# Side-chain changes in a minibinder against a Larkinella DsbD-domain protein

The target was the thiol:disulfide interchange protein DsbD N-terminal domain-containing protein from Larkinella, possibly just one domain of it.

Target sequence: MNPFTIRRLCRNSGAILLFVSTVACAQEAADITKWNVRLSKPTAKPGEVVDIIFSATINDTWKLYSSDFASDIGPLPTEFNFDKATSYALVGSVQAIHPKKTVDPAWDQPYTYFAKKAEFRQRVKVLTTGYQVKGTIKGLLCSSKNGLCIPFSEPFSVQ

Starting binder sequence: QEEYTLTLEEARAILEKFPSYKEFRDAFLDGKFDENVTNVLGALSSIIGLKKAYENLKKFVEENQ

Computed backbone of the complex, before any changes:
Amino acid sequence: MNPFTIRRLCRNSGAILLFVSTVACAQEAADITKWNVRLSKPTAKPGEVVDIIFSATINDTWKLYSSDFASDIGPLPTEFNFDKATSYALVGSVQAIHPKKTVDPAWDQPYTYFAKKAEFRQRVKVLTTGYQVKGTIKGLLCSSKNGLCIPFSEPFSVQ
Amino acid sequence: QEEYTLTLEEARAILEKFPSYKEFRDAFLDGKFDENVTNVLGALSSIIGLKKAYENLKKFVEENQ
């Protein structure tokens, strides 16, 4: 028997997809969440420390896992990957700002998540003028409505 | 209702291309799987976790050689 068969309720939310019937159940991360990445200061000089502020809006009935819990069992935490650069240095790790905390009965382990709005911050020390911070946010969006989880990979660039 | 199945052929191809959990997880998050595989793994990730799903995938292939 194939243990990798699942069943789910799939509702076509877009009747406009009549000519592309094979994607009737498709959901894209960009339809569920919107990211905004900005610096806490519009201009910073070498030697200054600023925050990179990662903000997201999240559609109703969806949640975004936070970054501040163990990933060995259960939900997959949001991951922040920064491209290598010499114009800045990371100060500490990404901080999740006021995530909700719960214990999943199936895992009996705590995890953190966001609904509606999310915020994460990364401190960076500016090393040169014209610095640019690039990277990728990766994670999982899960619906309480239909049990669907969608992976996402969101590139960012701030300066 | 829709039914999504990850086939043995797909499982073998996935593990050949992504032979470690880290490579598999990164491929999943980067959207490198087709929609059917992504939906199966996404659902399993919420039920048993992605790492357990990966271990079960390996077992599935090993038991069906």

All structures were computer models, and all binding effects were predicted from them rather than measured.

## E35N and L57K

In the starting design, which served as the first reference, binder Glu35 grazed target Ala26 and Leu57 packed against target Phe4. The predicted effect of changing both was strongly negative. No reliable binding pose emerged. A charged lysine probably suited the phenyl ring poorly, although E35N may have contributed.

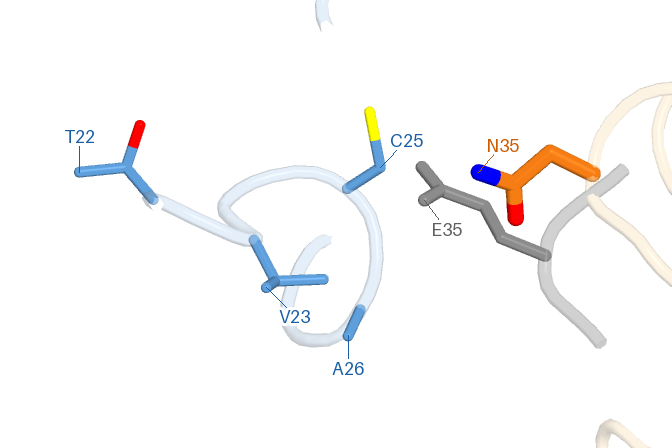
E35N beside target Thr22, Val23, Cys25 and Ala26, with the old side chain gray, the new one orange and target residues blue. The close-ups each come from a single predicted structure, whose polar contacts are dashed; a bond that most other predictions lack is treated as absent in the text.

## A53L and L57N

Both binder positions faced target Phe4, Ala53 only marginally. This candidate was expected to be a weaker binder, and its placement was uncertain. Asparagine may have removed useful hydrophobic surface, or the larger Leu53 may have crowded the site.

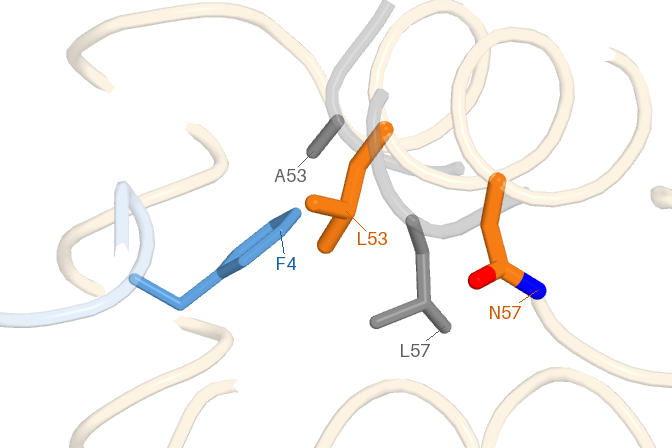
L57N and A53L near target Phe4, with the candidate laid onto the reference pose.

## V40A

Binder Val40 lay against target Phe4 and Ile6. Shortening it was predicted to be tolerated, and the reference was retained. Ala40 kept only the Ile6 contact, while binder Tyr4 stopped packing on target Arg8. A small nonpolar side chain apparently sufficed.

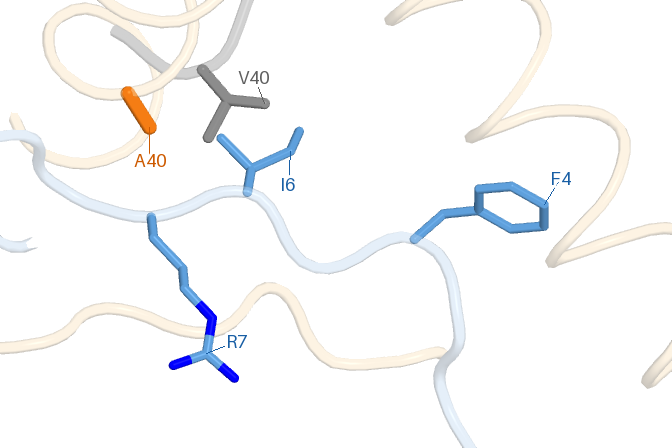
V40A with target Phe4, Ile6 and Arg7.

## L29A and S46R

Binder Leu29 covered target Leu76, Lys138 and Gly139, while Ser46 brushed target Trp107, Gly147 and Cys149. The pair was computed to be highly unfavorable, with no dependable pose. Lost leucine packing was a plausible cause, as was placing a long, charged arginine against an uncharged patch.

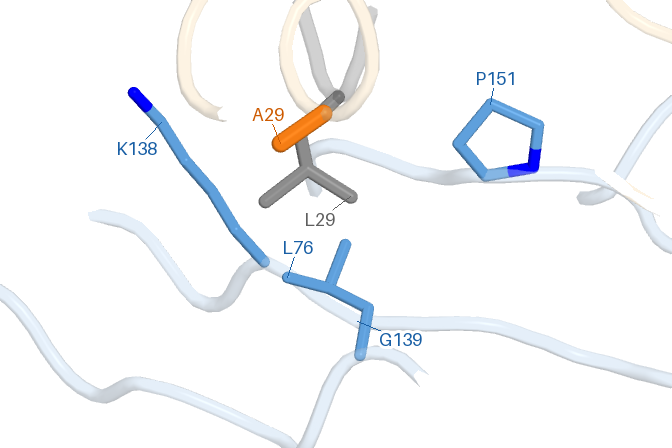
L29A with target Leu76, Lys138, Gly139 and Pro151.

## K51D

Binder Lys51 made only glancing contact with target Asp72. Reversing its charge was predicted to be severely damaging, and the complex could not be modelled with confidence. Repulsion between the aspartates offered a likely explanation, since charges interact even without close packing.

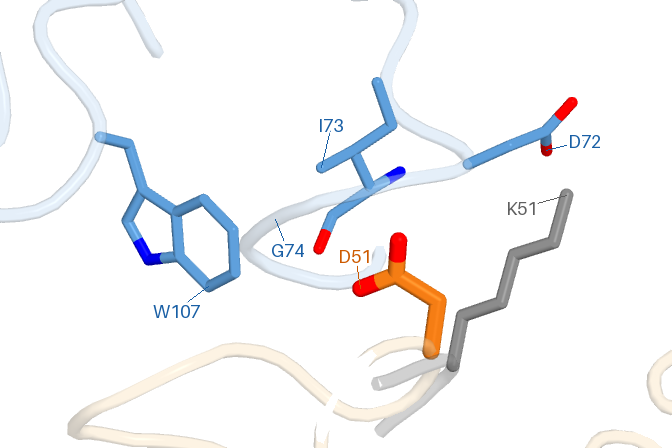
K51D with target Asp72, Ile73, Gly74 and Trp107.

## D30S and F60Y

Binder Asp30 formed a salt bridge with target Lys138, and Phe60 packed on target Asn2, Pro3 and Phe4. Together the changes had a negative predicted effect and left the pose unresolved. Serine gave up the charge pairing and tyrosine added a hydroxyl to a largely nonpolar contact, so either could have been responsible.

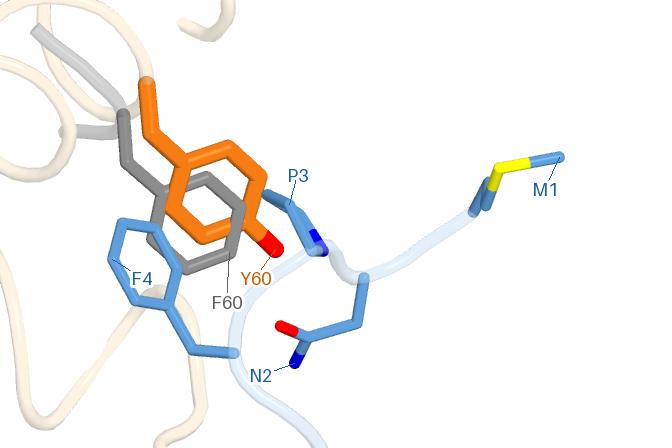
F60Y with target Met1, Asn2, Pro3 and Phe4.

## S46G and K52G

Binder Ser46 skimmed target Trp107, Gly147 and Cys149, whereas Lys52 had no steady partner. The double change was predicted to be advantageous and became the reference.

Gly46 lightly touched target Gly147 and Cys149, and Gly52 target Ile73. Binder Gly42 gained a backbone hydrogen bond with Cys149, Asn36 a hydrogen bond to Arg8, and Leu29 packing on Leu140. Binder Ala43 lost target Ile6, and Phe60 lost Asn2 and Pro3. The helix carrying Gly42 may have settled closer to the target strand, though neither glycine could be credited alone.

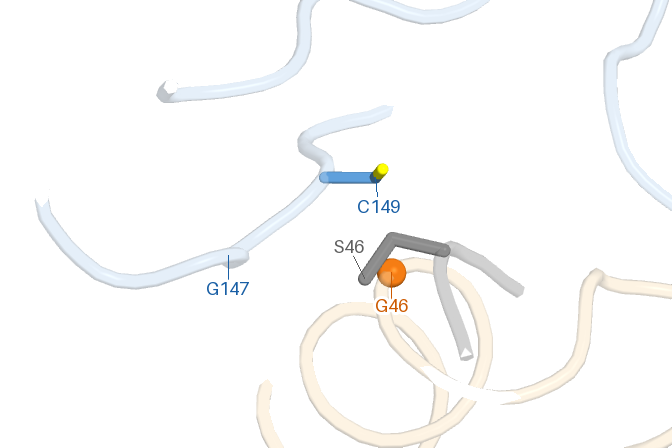
S46G with target Gly147 and Cys149.

## F28L and V40E

Binder Phe28 rested on target Leu140 and Pro151, and Val40 on target Phe4 and Ile6. The candidate was expected to be a much weaker binder, and no trustworthy pose was found. Since position 40 had accepted alanine, burying a carboxylate seemed a likelier problem than losing valine. Removing the Phe28 ring may also have mattered.

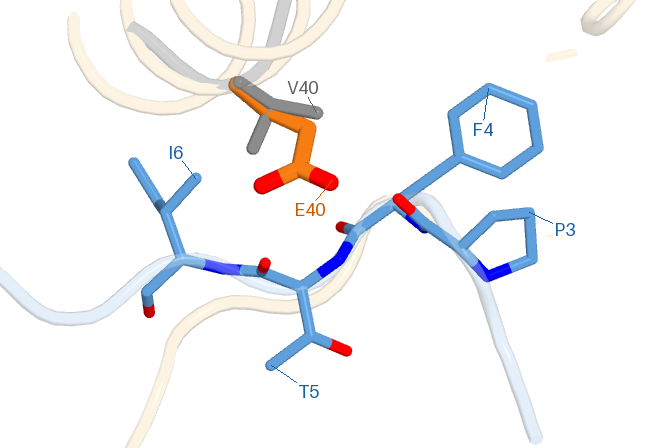
V40E near target Pro3, Phe4, Thr5 and Ile6, with the candidate laid onto the reference pose.

## E3F and S45M

Binder Glu3 packed along target Thr5 and Arg7, and Ser45 just reached target Cys149. Enlarging both was computed to be unfavorable.

The binder shifted, with Phe3 meeting target Phe19 and Met45 meeting Leu140 and Cys149. Binder Tyr21 and Leu50 gained hydrogen bonds to the backbone of target Asp72 and Ile73, respectively, but binder Arg25 lost its salt bridge with Glu79. The new contacts apparently did not compensate for the disturbed arrangement.

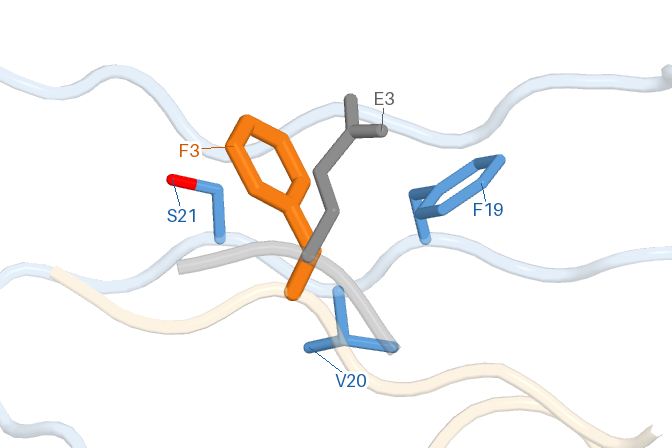
E3F near target Phe19, Val20 and Ser21, with the reference binder laid onto the new pose.

## N39K

Binder Asn39 lay at the fringe of target Ile6 and Leu148. The predicted effect of lysine was neutral, so it was not adopted. Lys39 only grazed target Ala26 and Leu148, suggesting that little depended on this side chain.

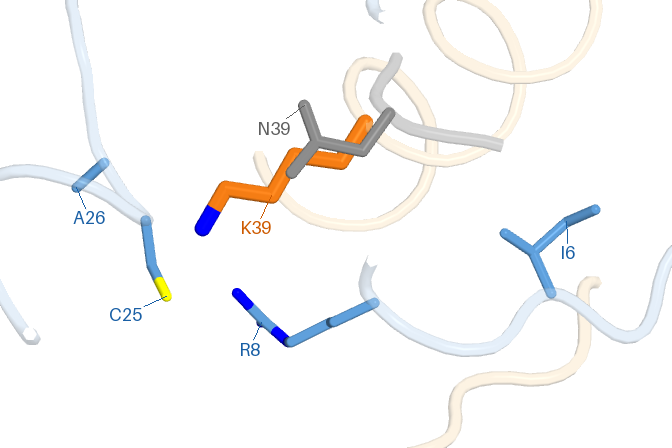
N39K with target Ile6, Arg8, Cys25 and Ala26.

## D34P

Asp34, in a binder loop, had no consistent target contact. Proline there was predicted to be damaging. It too made no steady contact, but binder Asn36 lost its hydrogen bond to target Arg8 and binder Thr5 its packing on Asn2, while Lys51 gained packing on Asp72. A more constrained loop may have repositioned the following helix.

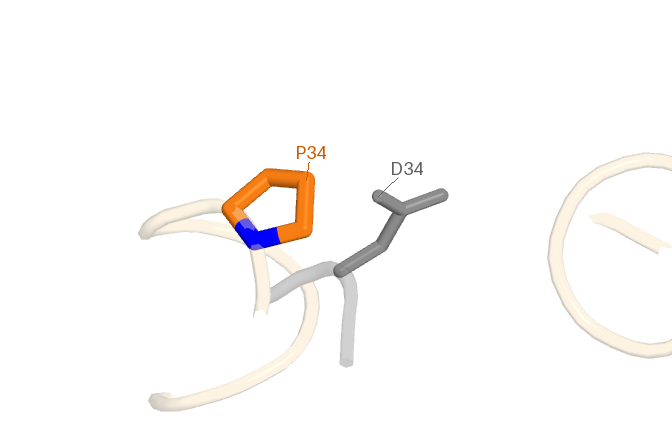
D34P, with no target residue close enough to be drawn.

## R25W

Binder Arg25 packed on target Leu76 and formed a salt bridge with Glu79. With tryptophan, the candidate was expected to be a far weaker binder and had no convincing pose. Arginine offered both an aliphatic stem and a charged tip, a combination the rigid, neutral indole presumably could not replace.

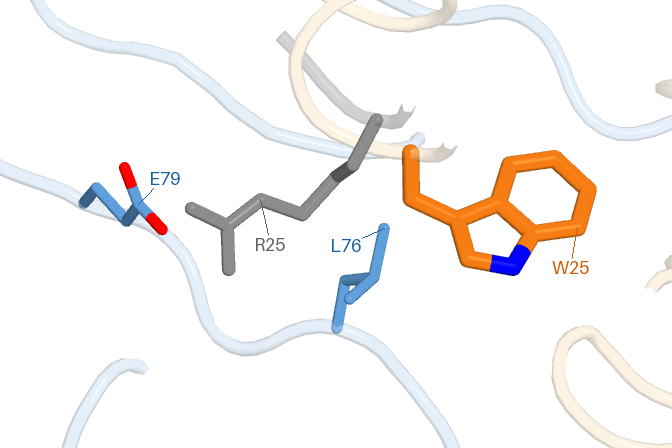
R25W with target Leu76 and Glu79.

## L6M and S45A

Binder Leu6 packed on target Phe4 and hydrogen-bonded through its backbone to Asn2 and Phe4, while Ser45 brushed target Cys149. The predicted effect was positive, and both changes were carried forward.

The new residues kept the same contacts, and binder Phe60 regained target Asn2. So small a difference did not clearly explain the gain, though methionine's flexibility or alanine's preference for helices may have helped.

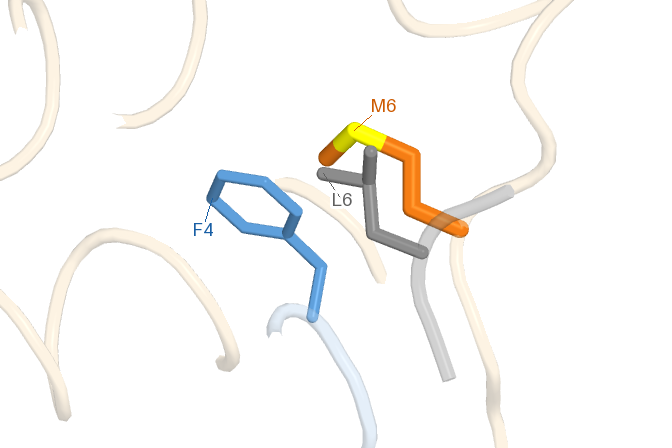
L6M with target Phe4.

## Y4W and M6R

The backbone of binder Tyr4 paired with target Ile6, and Met6 held its contacts with target Asn2 and Phe4. Replacing both was computed to be unfavorable.

The pose moved, neither new residue kept a steady contact, and binder Glu2 lost its backbone bond with target Arg8. Tryptophan's bulk or arginine's charge beside Phe4 probably disrupted the strand pairing, showing how backbone bonds can depend on side-chain fit.

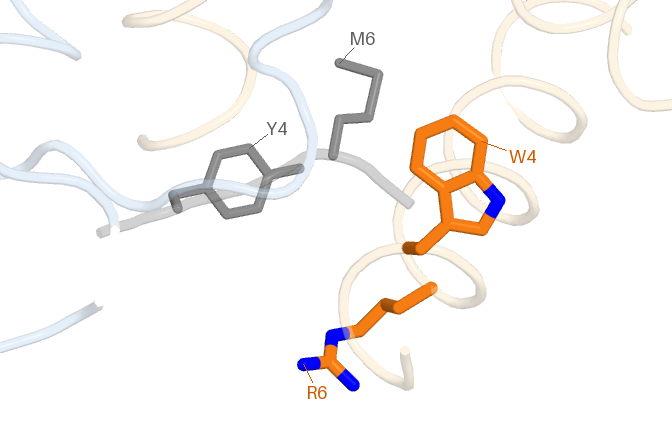
Y4W and M6R, with the reference binder laid onto the new pose and no target residue close enough to be drawn.

## D26Q and L29W

Binder Asp26 sat near the like charge of target Glu79, and Leu29 contacted target Leu76, Lys138, Gly139, Leu140 and Pro151. These changes were predicted to be very damaging, leaving no credible pose. Glutamine should have eased the repulsion, so an oversized Trp29 was the likelier cause, although it was not tested alone.

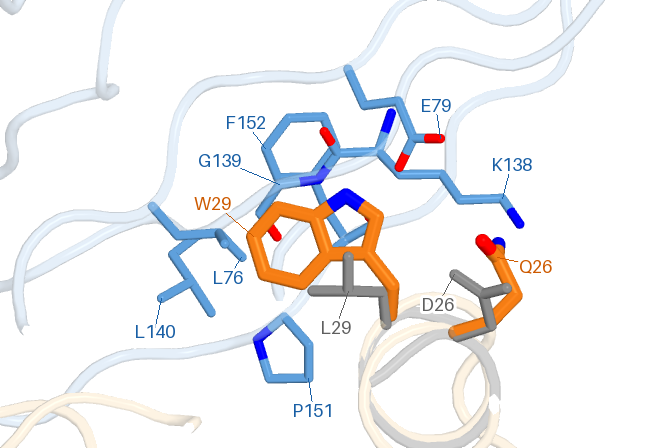
L29W and D26Q near target Leu76, Glu79, Lys138, Gly139, Leu140, Pro151 and Phe152, with the candidate laid onto the reference pose.

## G46L

Binder Gly46 made only faint contact with target Gly147 and Cys149. Leucine was computed to be favorable, and this candidate became the reference.

Leu46 packed on target Ser143, Gly147, Leu148 and Cys149, and binder Asn39 now packed on Leu148. Leucine probably filled nonpolar space that glycine and serine left open and that charged arginine may have suited poorly.

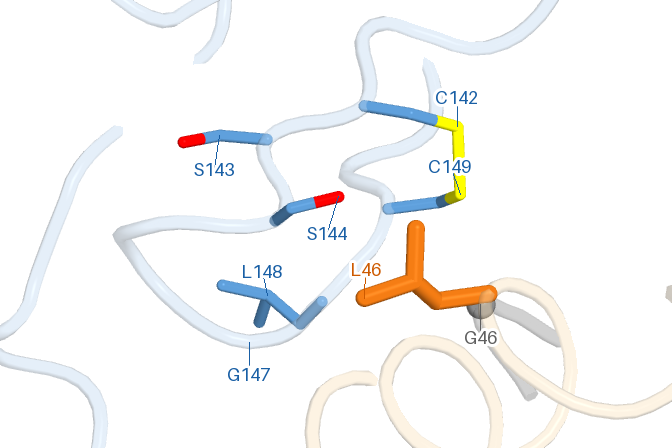
G46L with target Cys142, Ser143, Ser144, Gly147, Leu148 and Cys149.

## E35P and L50A

Binder Glu35 by now formed a salt bridge with target Arg8, and Leu50 lightly touched target Gly74 and Leu76. The pair had a strongly negative predicted effect.

Pro35 had no steady partner, and binder Leu29 lost target Lys138, although Ala50 packed on Leu76 and Lys51 on Ile73. The missing salt bridge, a helix distorted by proline or lost leucine bulk could each have contributed.

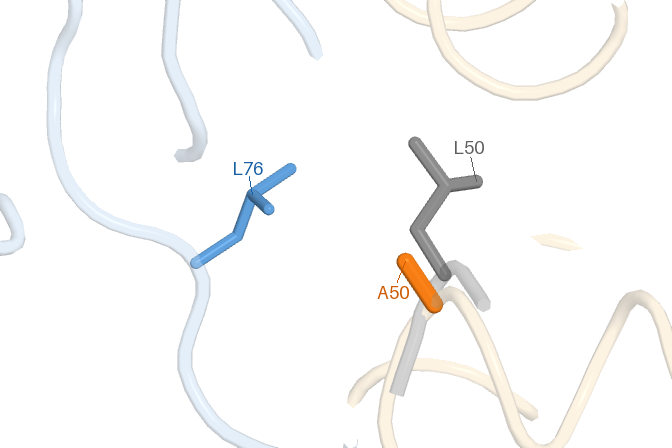
L50A with target Leu76.

## The resulting design

The best design was the G46L candidate, which differed from the start by L6M, S45A, S46L and K52G. It was expected to be a much stronger binder than the start, and its modelled interface was confident.

Final binder sequence: QEEYTMTLEEARAILEKFPSYKEFRDAFLDGKFDENVTNVLGALALIIGLKGAYENLKKFVEENQ

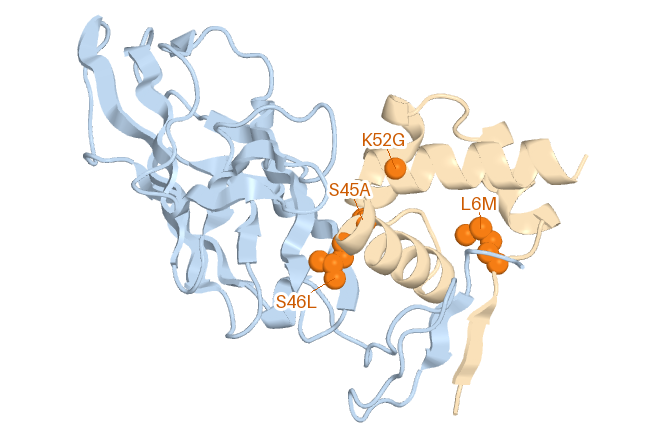
The final complex, with the target pale blue, the binder pale orange and side chains that differ from the start as orange spheres.

## What the predictions favored

The predictions favored backbone pairing of binder Glu2, Tyr4 and Met6 with target Arg8, Ile6 and Phe4. Nonpolar binder residues surrounded Phe4: Met6, Val40, Leu44, Leu57 and Phe60, with alanine tolerated at position 40. On the neighboring target surface, binder Phe28 and a medium-sized Leu29 covered Leu140 and Pro151, Gly42 bonded to the Cys149 backbone, and Leu46 filled the patch around Gly147. Leucine at 46 was the only gain traced to a single change.

Complementary charges bordered these patches, with binder Asp30 facing target Lys138, and Glu2 and Glu35 facing Arg8. Arginine was preferred to tryptophan at binder position 25, although only its Leu76 packing persisted in the final model.

The clearest things to avoid were aspartate at binder position 51 near target Asp72, tryptophan at 25 and proline at 34. Paired changes also argued, less conclusively, against polar or charged residues around target Phe4, much smaller or larger residues at binder position 29, bulky aromatic substitutions in the binder's pairing strand, and proline at 35.